# Designing a nanobody against a gluconate 2-dehydrogenase subunit 3 family protein

The target, a gluconate 2-dehydrogenase subunit 3 family protein from Betaproteobacteria: MDVSRRSILKALGLGGLMTLAGGIAWKFRHKLVPFSEREEKILSRYIDLFIPADESPGALDLKLDASIINKARSNAGYAWLMRQGCAWLEQEAQSVFRGAFLRLPENQQIILIERLSTQSRGSTGFRFFRTLREDLFEKFYSRPEIWISLGFNGPPQPLGFTDHALPVRRDGRL

The starting nanobody, numbered sequentially along its chain: DVQLQASGGGSVQAGGSLRLSCVASQNILIFFDVGWYRQVPGSQRERVALIMGEKLFYAGSVEGRFTISRDNAKNSIYLQMNNLKPEDSAVYYCRAAARHSYWGQGTQVTVSS

Structure prediction before any mutation:
Amino acid sequence: MDVSRRSILKALGLGGLMTLAGGIAWKFRHKLVPFSEREEKILSRYIDLFIPADESPGALDLKLDASIINKARSNAGYAWLMRQGCAWLEQEAQSVFRGAFLRLPENQQIILIERLSTQSRGSTGFRFFRTLREDLFEKFYSRPEIWISLGFNGPPQPLGFTDHALPVRRDGRL
Amino acid sequence: DVQLQASGGGSVQAGGSLRLSCVASQNILIFFDVGWYRQVPGSQRERVALIMGEKLFYAGSVEGRFTISRDNAKNSIYLQMNNLKPEDSAVYYCRAAARHSYWGQGTQVTVSS
Repeated sequence: MDVSRRSILKALGLGGLMTLAGGIAWKFRHKLVPFSEREEKILSRYIDLFIPADESPGALDLKLDASIINKARSNAGYAWLMRQGCAWLEQEAQSVFRGAFLRLPENQQIILIERLSTQSRGSTGFRFFRTLREDLFEKFYSRPEIWISLGFNGPPQPLGFTDHALPVRRDGRL
Repeated sequence: DVQLQASGGGSVQAGGSLRLSCVASQNILIFFDVGWYRQVPGSQRERVALIMGEKLFYAGSVEGRFTISRDNAKNSIYLQMNNLKPEDSAVYYCRAAARHSYWGQGTQVTVSS
């Protein structure tokens, strides 16, 4: 038995400190803080880059940026994560391209989104990427304007449509 | 910039199986829409199977016979084609869409009677 009283106290103190720091970070993460106008513009631009308009409506045409911002107004953890994503994009825009994210040309903004998507799975940047991606795709593909144009007979399901035996949708009409 | 490499086509007898692969040069998760299309010469490309976020679409003519899947670690999408029919003969293209739409070079599938 080689654990000394001092080592036990140091281990317990470090553990308690990390637990307390974690609890404090958790509380601040759950504090509601309004988005700035700049943060809202960054989110709207990010969303537009992710699901742009083409032959069919894009995410901004469906006002999905407003939907994300509204969710954040009532969910402090979600708002914190969205703000961390905005901060990451601004820091990388400055570091990599020496400019503000919103002032970068589109090709550079897309490069930053790809860099974000390859962050480590435990990082806040990757959590922002995955969380916003999942929310956007669920909201986008649940809209009647979208799944009707794709020839679905109802909202898409995770396992596909169980009613694919209904009248054939016209291919190529997307 | 984005490149898609399709492979796995070939010739098979009716009732046979093939598995198509498509490897992307960038993280496949940045695309909101990925999938497979096919084209017979002189015709328009038609959708075969799509992954839209986490949701799936299959053309009615292939439902129950074809399965689309994605391997995010390999930046790849796959099409498992079972119980192939002569009318499945076509050039198969993978597509990935984000701000822009990108197409693979195509892989020929030929199903003989």

All structures and effects here come from comparing computed models, not from measurement.

## Round 1

What happens when the binder takes I30->L in CDR1 and L56->I in CDR2?

Prediction: The pair is harmless, and the parent sequence (the best design so far) stays. Position 30 extends its contact from target F129 to I113, E114 and S117, while I56 settles against target L159 and L174. The pose shifts and binder N27 loses a hydrogen bond to target E114, perhaps offsetting those gains.

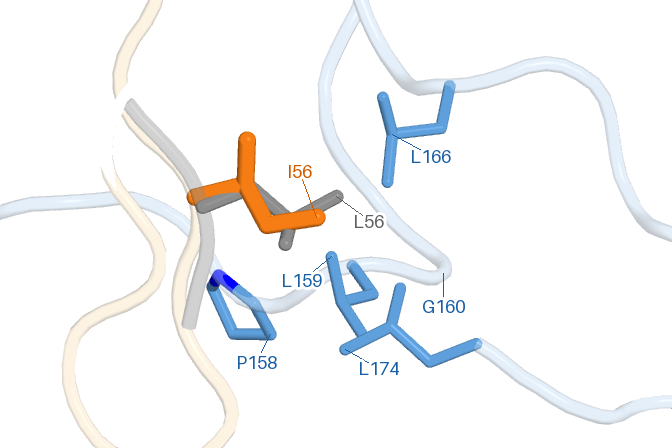
L56->I, with the old side chain gray, the new one orange, and target residues including L159 and L174 blue. These views use one predicted model apiece and draw its polar contacts as dashes; some don't hold up in repeat predictions, and the text doesn't count them.

## Round 2

How does the binder fare with R99->W in CDR3?

Prediction: Computed binding goes down sharply, so the parent stays. The arginine forms salt bridges with target D48 and E106 and lies against L49, P52 and I110. Tryptophan cannot form those bridges and may be too bulky, though the variant cannot be placed reliably.

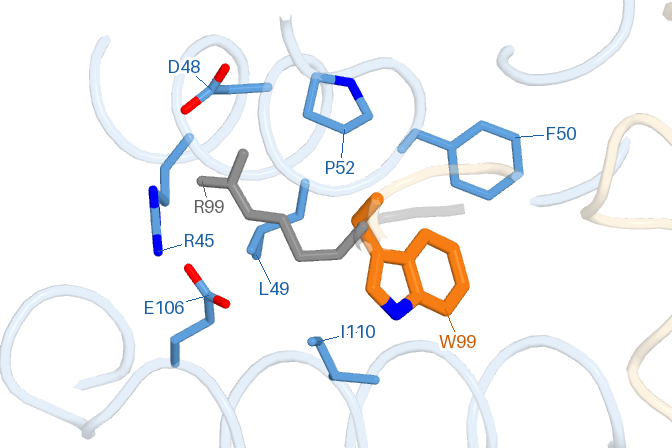
R99->W, overlaid on the parent's pose near target D48, L49 and E106.

## Round 3

What about L29->F in CDR1 with H100->N in CDR3?

Prediction: The pair ranks far worse and is dropped. Binder L29 rests on target F129 and hydrogen-bonds through its backbone to R133, whereas binder H100 only grazes target E106. The new pose is uncertain, and either replacement could be responsible.

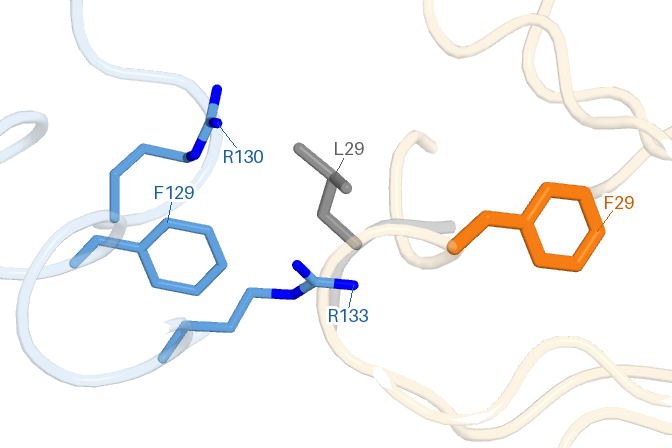
L29->F, overlaid on the parent's pose near target F129 and R133.

## Round 4

What follows from F31->Y in CDR1 and F57->L in CDR2?

Prediction: Together they are expected to hurt and are discarded. Binder F31 hardly meets the target, while binder F57 lies against target F152. Losing that aromatic pairing may matter, but no dependable pose emerges and the two effects cannot be separated.

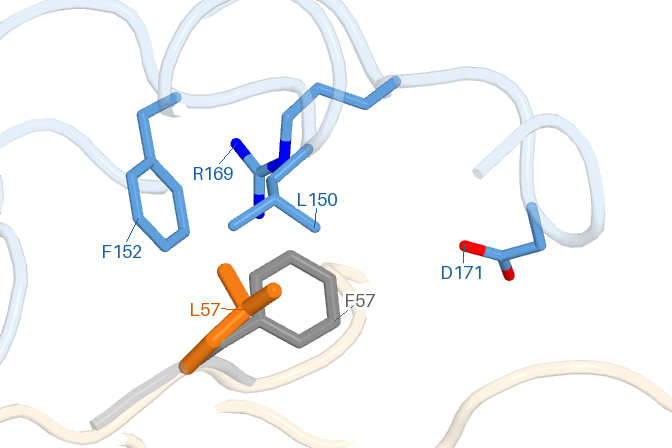
F57->L, overlaid on the parent's pose near target L150 and F152.

## Round 5

How do I28->L in CDR1 and R99->F in CDR3 affect the binder?

Prediction: The modelled interaction gets stronger, and this becomes the parent sequence. Position 28 has no lasting target contact either way. F99 gives up the salt bridges but nestles among target L49, F50, I110, I113 and E114, with a backbone hydrogen bond to L49. As the pose shifts, binder F32 reaches target F50, while binder Q26 and N27 lose hydrogen bonds to target E114. A ring plausibly suits this largely hydrophobic patch, although both replacements share the result.

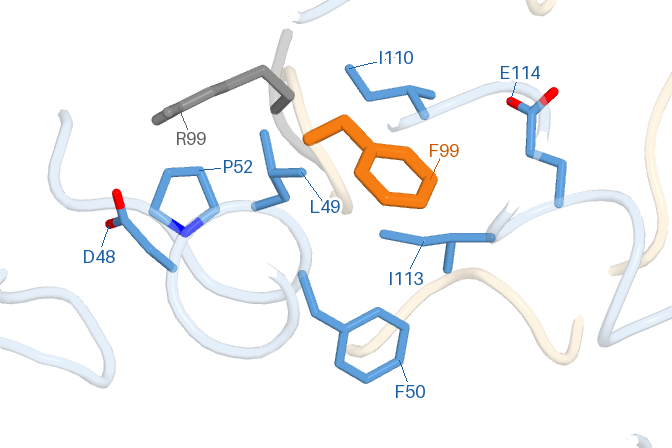
R99->F beside target L49, F50, I110 and I113.

## Round 6

What do F57->W in CDR2 and A98->S in CDR3 do?

Prediction: Computed binding goes up substantially, and both are carried forward. Where alanine only brushed target F50, serine sits against it and hydrogen-bonds to its backbone. Position 57 loses its steady contact with target F152. In the shifted pose, binder N27 and H100 gain hydrogen bonds to target S117 and E106, respectively. The new polar contacts may explain the gain, but neither replacement is tested alone.

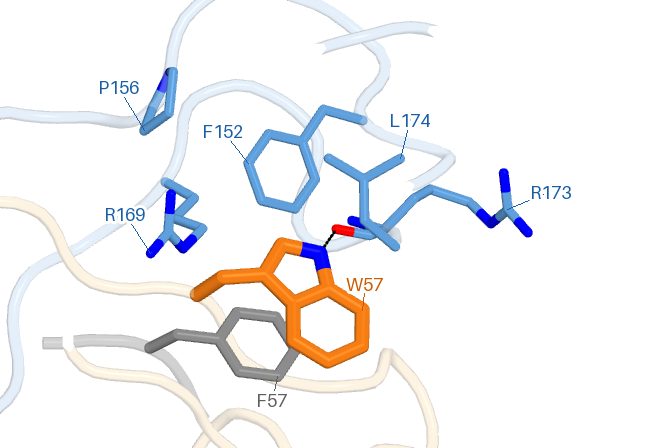
F57->W near target F152, P156 and R169.

## Round 7

What if CDR2 takes G53->L?

Prediction: This is harmful, and glycine stays. Leucine turns a faint contact with target F137 into direct contact with E134 and F137, but the pose moves and binder S98 no longer rests against target F50. The loop may need glycine's small size or flexibility.

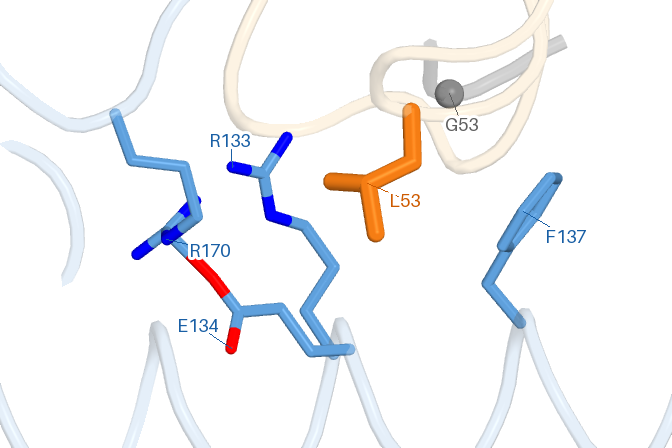
G53->L beside target E134 and F137.

## Round 8

How does L29->Y in CDR1 compare with the parent?

Prediction: It ranks far worse and is dropped. Leucine fits against target F129 and anchors its backbone to R133; with tyrosine, the pose is unresolved. Together with round 3, this suggests that the site has little room for an aromatic ring.

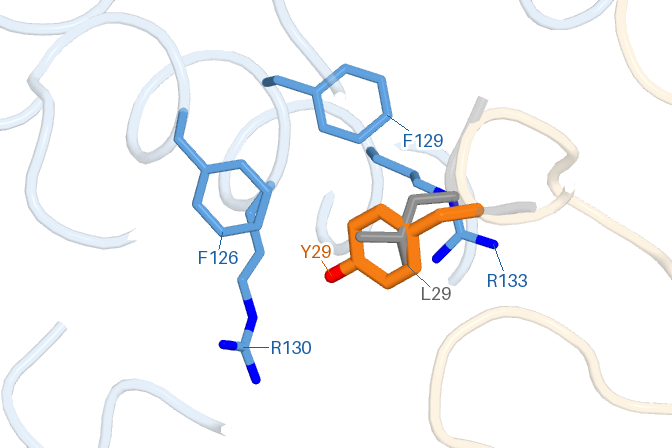
L29->Y near target F126, F129 and R133.

## Round 9

What comes of F32->Y in CDR1 with S98->A in CDR3?

Prediction: The modelled interaction gets much weaker, so neither is kept. Y32 retains contact with target F50, I51, F137 and Y141 but loses F140. A98 loses serine's hydrogen bond to target F50, although binder F99 gains a backbone bond there. A hydroxyl added to a hydrophobic pocket, one removed from a polar contact, or both could be the cause.

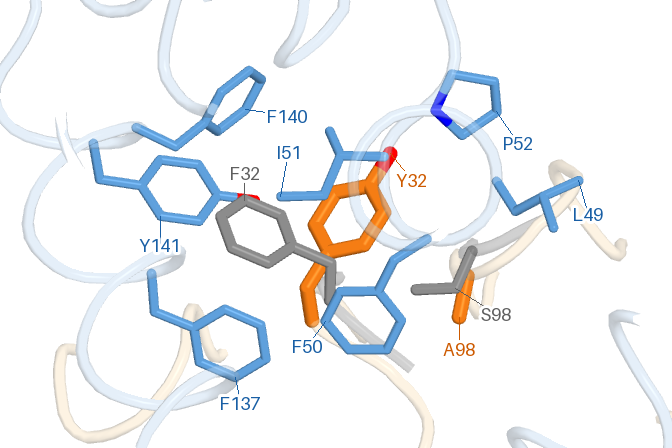
F32->Y and S98->A among target F50, I51, F137, F140 and Y141.

## Round 10

What is the effect of F99->K in CDR3?

Prediction: It is expected to hurt badly, and phenylalanine stays. The ring lies against target L49, I110 and I113, where a charged, flexible lysine is probably a poor substitute. The variant has no trustworthy pose.

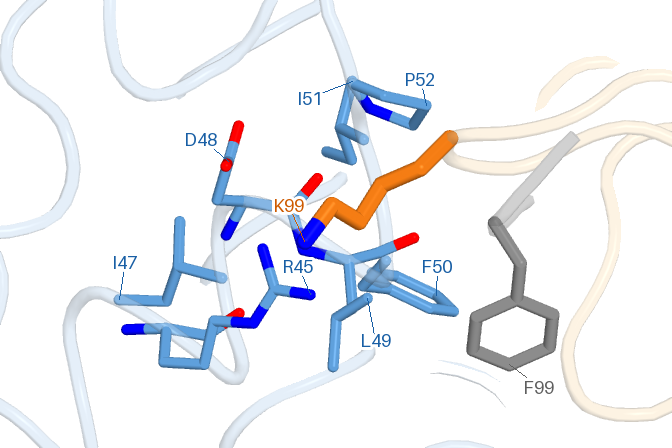
F99->K, overlaid on the parent's pose near target D48, L49 and F50.

## Round 11

How does the binder respond to M52->F in CDR2 and R95->K in CDR3?

Prediction: Computed binding goes down steeply, and the parent stays. Methionine touches target Y141, while phenylalanine also reaches F137, F152 and P156. Position 95 only skims target D54 either way. The pose shifts, loosening binder S98 from target F50, but the contacts do not explain so large a loss.

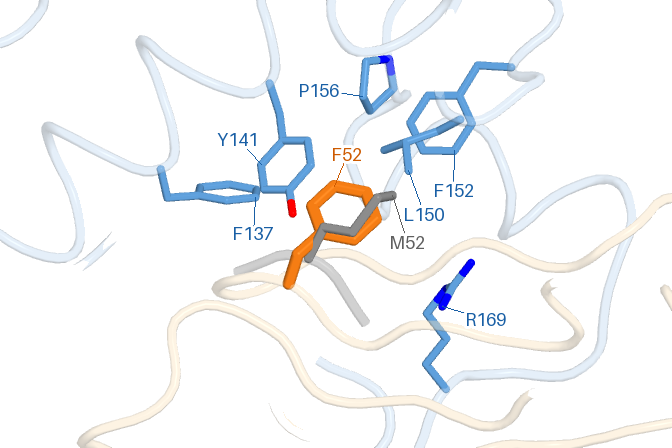
M52->F among target F137, Y141, F152 and P156.

## Round 12

What happens with Q26->D in CDR1?

Prediction: It is very harmful and is not kept. Glutamine lies against target E114, so aspartate would bring two negative charges together. Repulsion is a reasonable inference, though the new pose is uncertain.

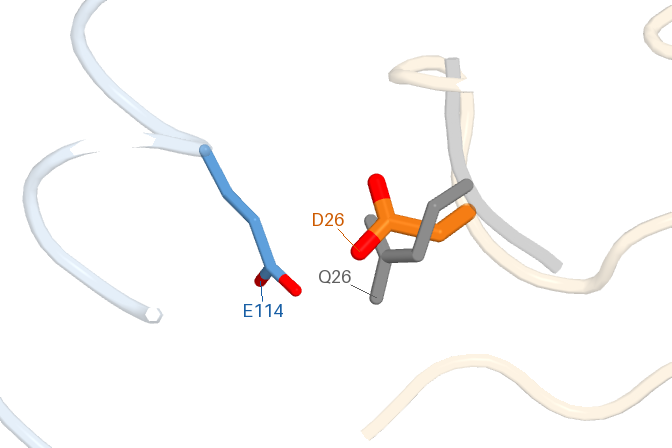
Q26->D, overlaid on the parent's pose near target E114.

## Round 13

What about F31->L in CDR1?

Prediction: The variant ranks far worse and is discarded. Phenylalanine only grazes target F50, R133 and F137, and the variant cannot be placed reliably. Target contacts do not explain this; the ring may support the loop's own shape.

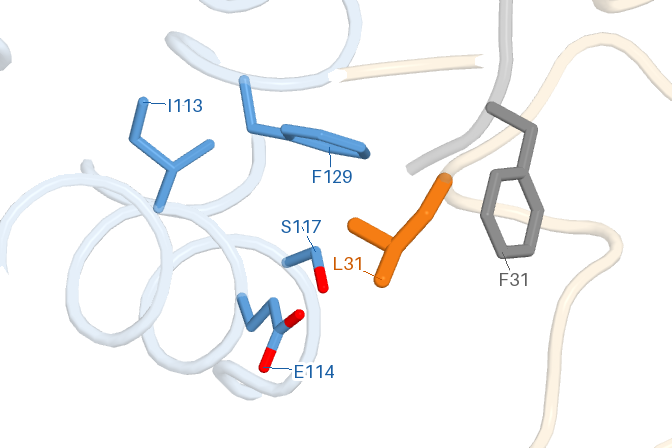
F31->L near target I113, E114, S117 and F129.

## Round 14

How does S98->R in CDR3 fare?

Prediction: The modelled interaction gets far weaker, so serine stays. Its short side chain sits against target F50 and hydrogen-bonds to that backbone. Arginine probably overfills the space, though no clear pose confirms it.

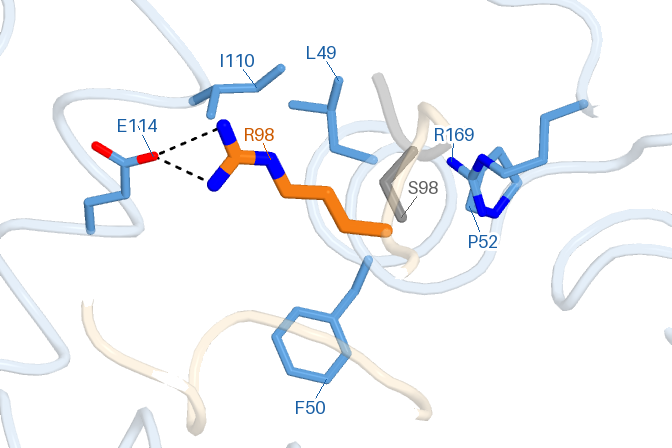
S98->R near target L49, F50 and P52.

## Round 15

What results from L29->F in CDR1 with L56->R in CDR2?

Prediction: The pair is expected to hurt greatly and is dropped, with no settled pose. Binder L29, against target F129, again gives way to a ring. Binder L56 brushes target P167 and R169, so arginine might also add repulsion. Either could account for the loss.

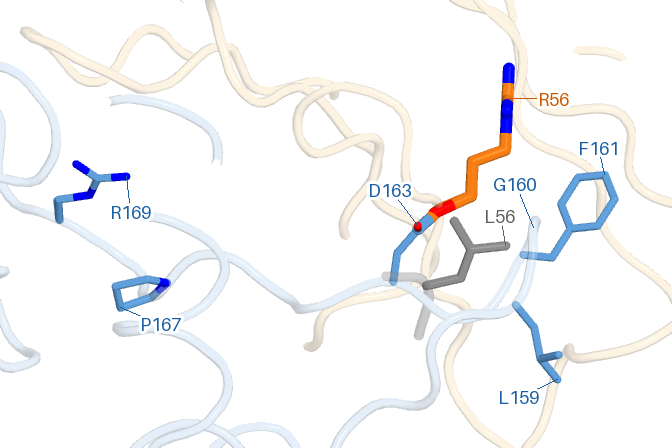
L56->R near target L159, P167 and R169.

## Round 16

What do L56->T and W57->F do together in CDR2?

Prediction: Computed binding goes far down, and the parent stays. Binder L56 has only slight target contact and W57 nothing steady, while the variant's pose is uncertain. The contacts offer no explanation, and neither replacement can be singled out.

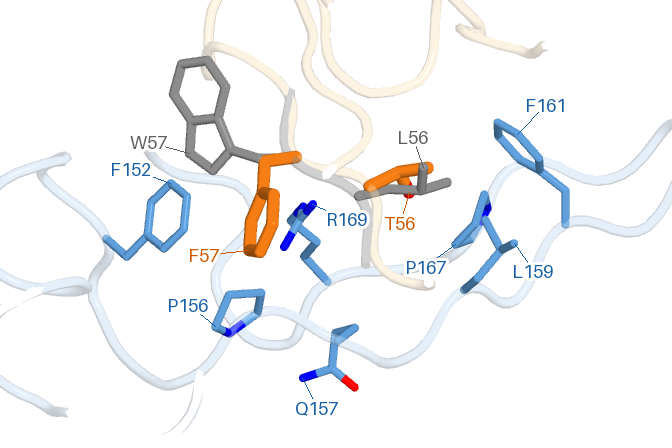
W57->F and L56->T, overlaid on the parent's pose near target F152, P167 and R169.

## Round 17

What if CDR3 takes F99->R, restoring the starting residue?

Prediction: This is strongly harmful and is not kept. The ring that meets target L49, I110 and I113 is gone, and no reliable pose remains. Because this replacement stands alone, it supports phenylalanine over arginine in the current parent, despite arginine's earlier salt bridges.

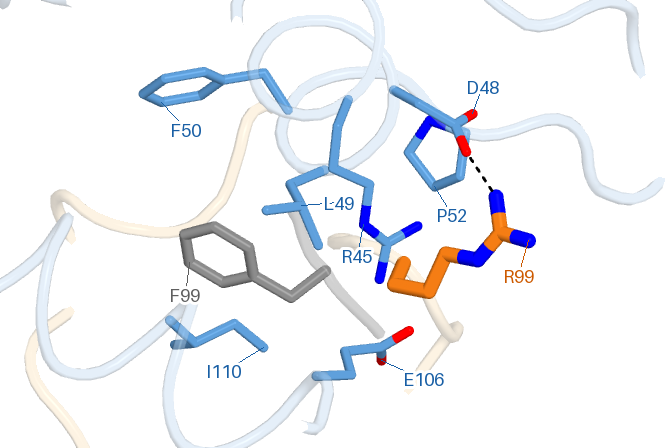
F99->R, near target D48, L49, E106 and I110.

## Round 18

How does D33->S in CDR1 affect the binder?

Prediction: It is helpful and is carried forward. Both side chains only brush target Y141, so the effect looks indirect. As the pose shifts, binder Y37 hydrogen-bonds to target E55 and binder R47 settles against target L150, while binder F32 and S98 loosen from target F50. Removing a negative charge may ease the approach of the target's acidic D54 and E55.

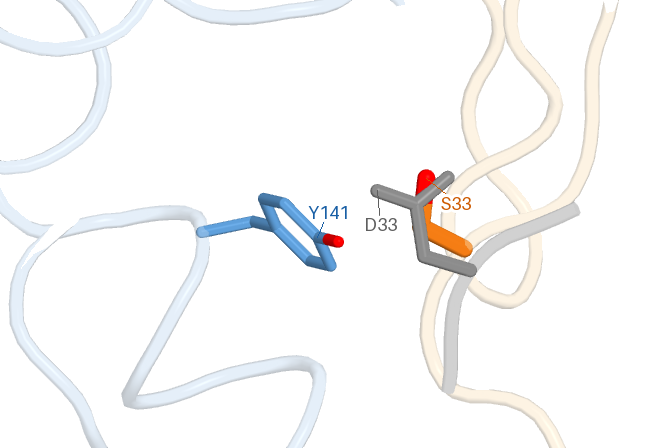
D33->S beside target Y141.

## The final design

The best design carries I28->L, D33->S, F57->W, A98->S and R99->F, and its predicted binding is far stronger than the start's: DVQLQASGGGSVQAGGSLRLSCVASQNLLIFFSVGWYRQVPGSQRERVALIMGEKLWYAGSVEGRFTISRDNAKNSIYLQMNNLKPEDSAVYYCRAASFHSYWGQGTQVTVSS

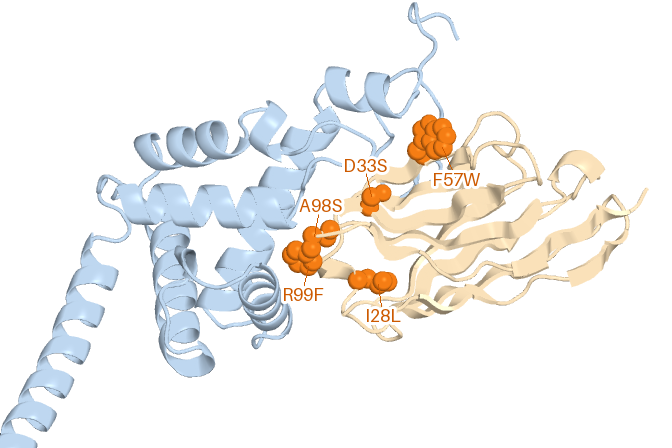
The final complex, with the target pale blue, the binder pale orange, and side chains that differ from the start as orange spheres.

## What the predictions favor

The modelled interface rests on well-fitted hydrophobic side chains. Binder F99 covers target L49, F50, I110 and I113; binder L29 meets target F126 and F129; and binder F32 meets target I51, F137 and F140. In CDR2, L50, M52 and W57 gather around target F152, though their individual contributions are untested.

Polar contacts surround these patches. Binder S98 hydrogen-bonds to the backbone of target F50, and binder H100 to target E106. Binder R47 and R95 form salt bridges with target E55, and binder K55 with target E138.

The predictions favor a small, neutral residue at binder position 33, glycine at 53 and phenylalanine at 31, although all three hardly touch the target. They disfavor aromatic rings at 29, a negative charge at 26, arginine at 98, and tryptophan or a positive charge at 99. Extra contact alone is a poor guide, since larger side chains at 52 and 53 touch more of the target in designs that rank worse.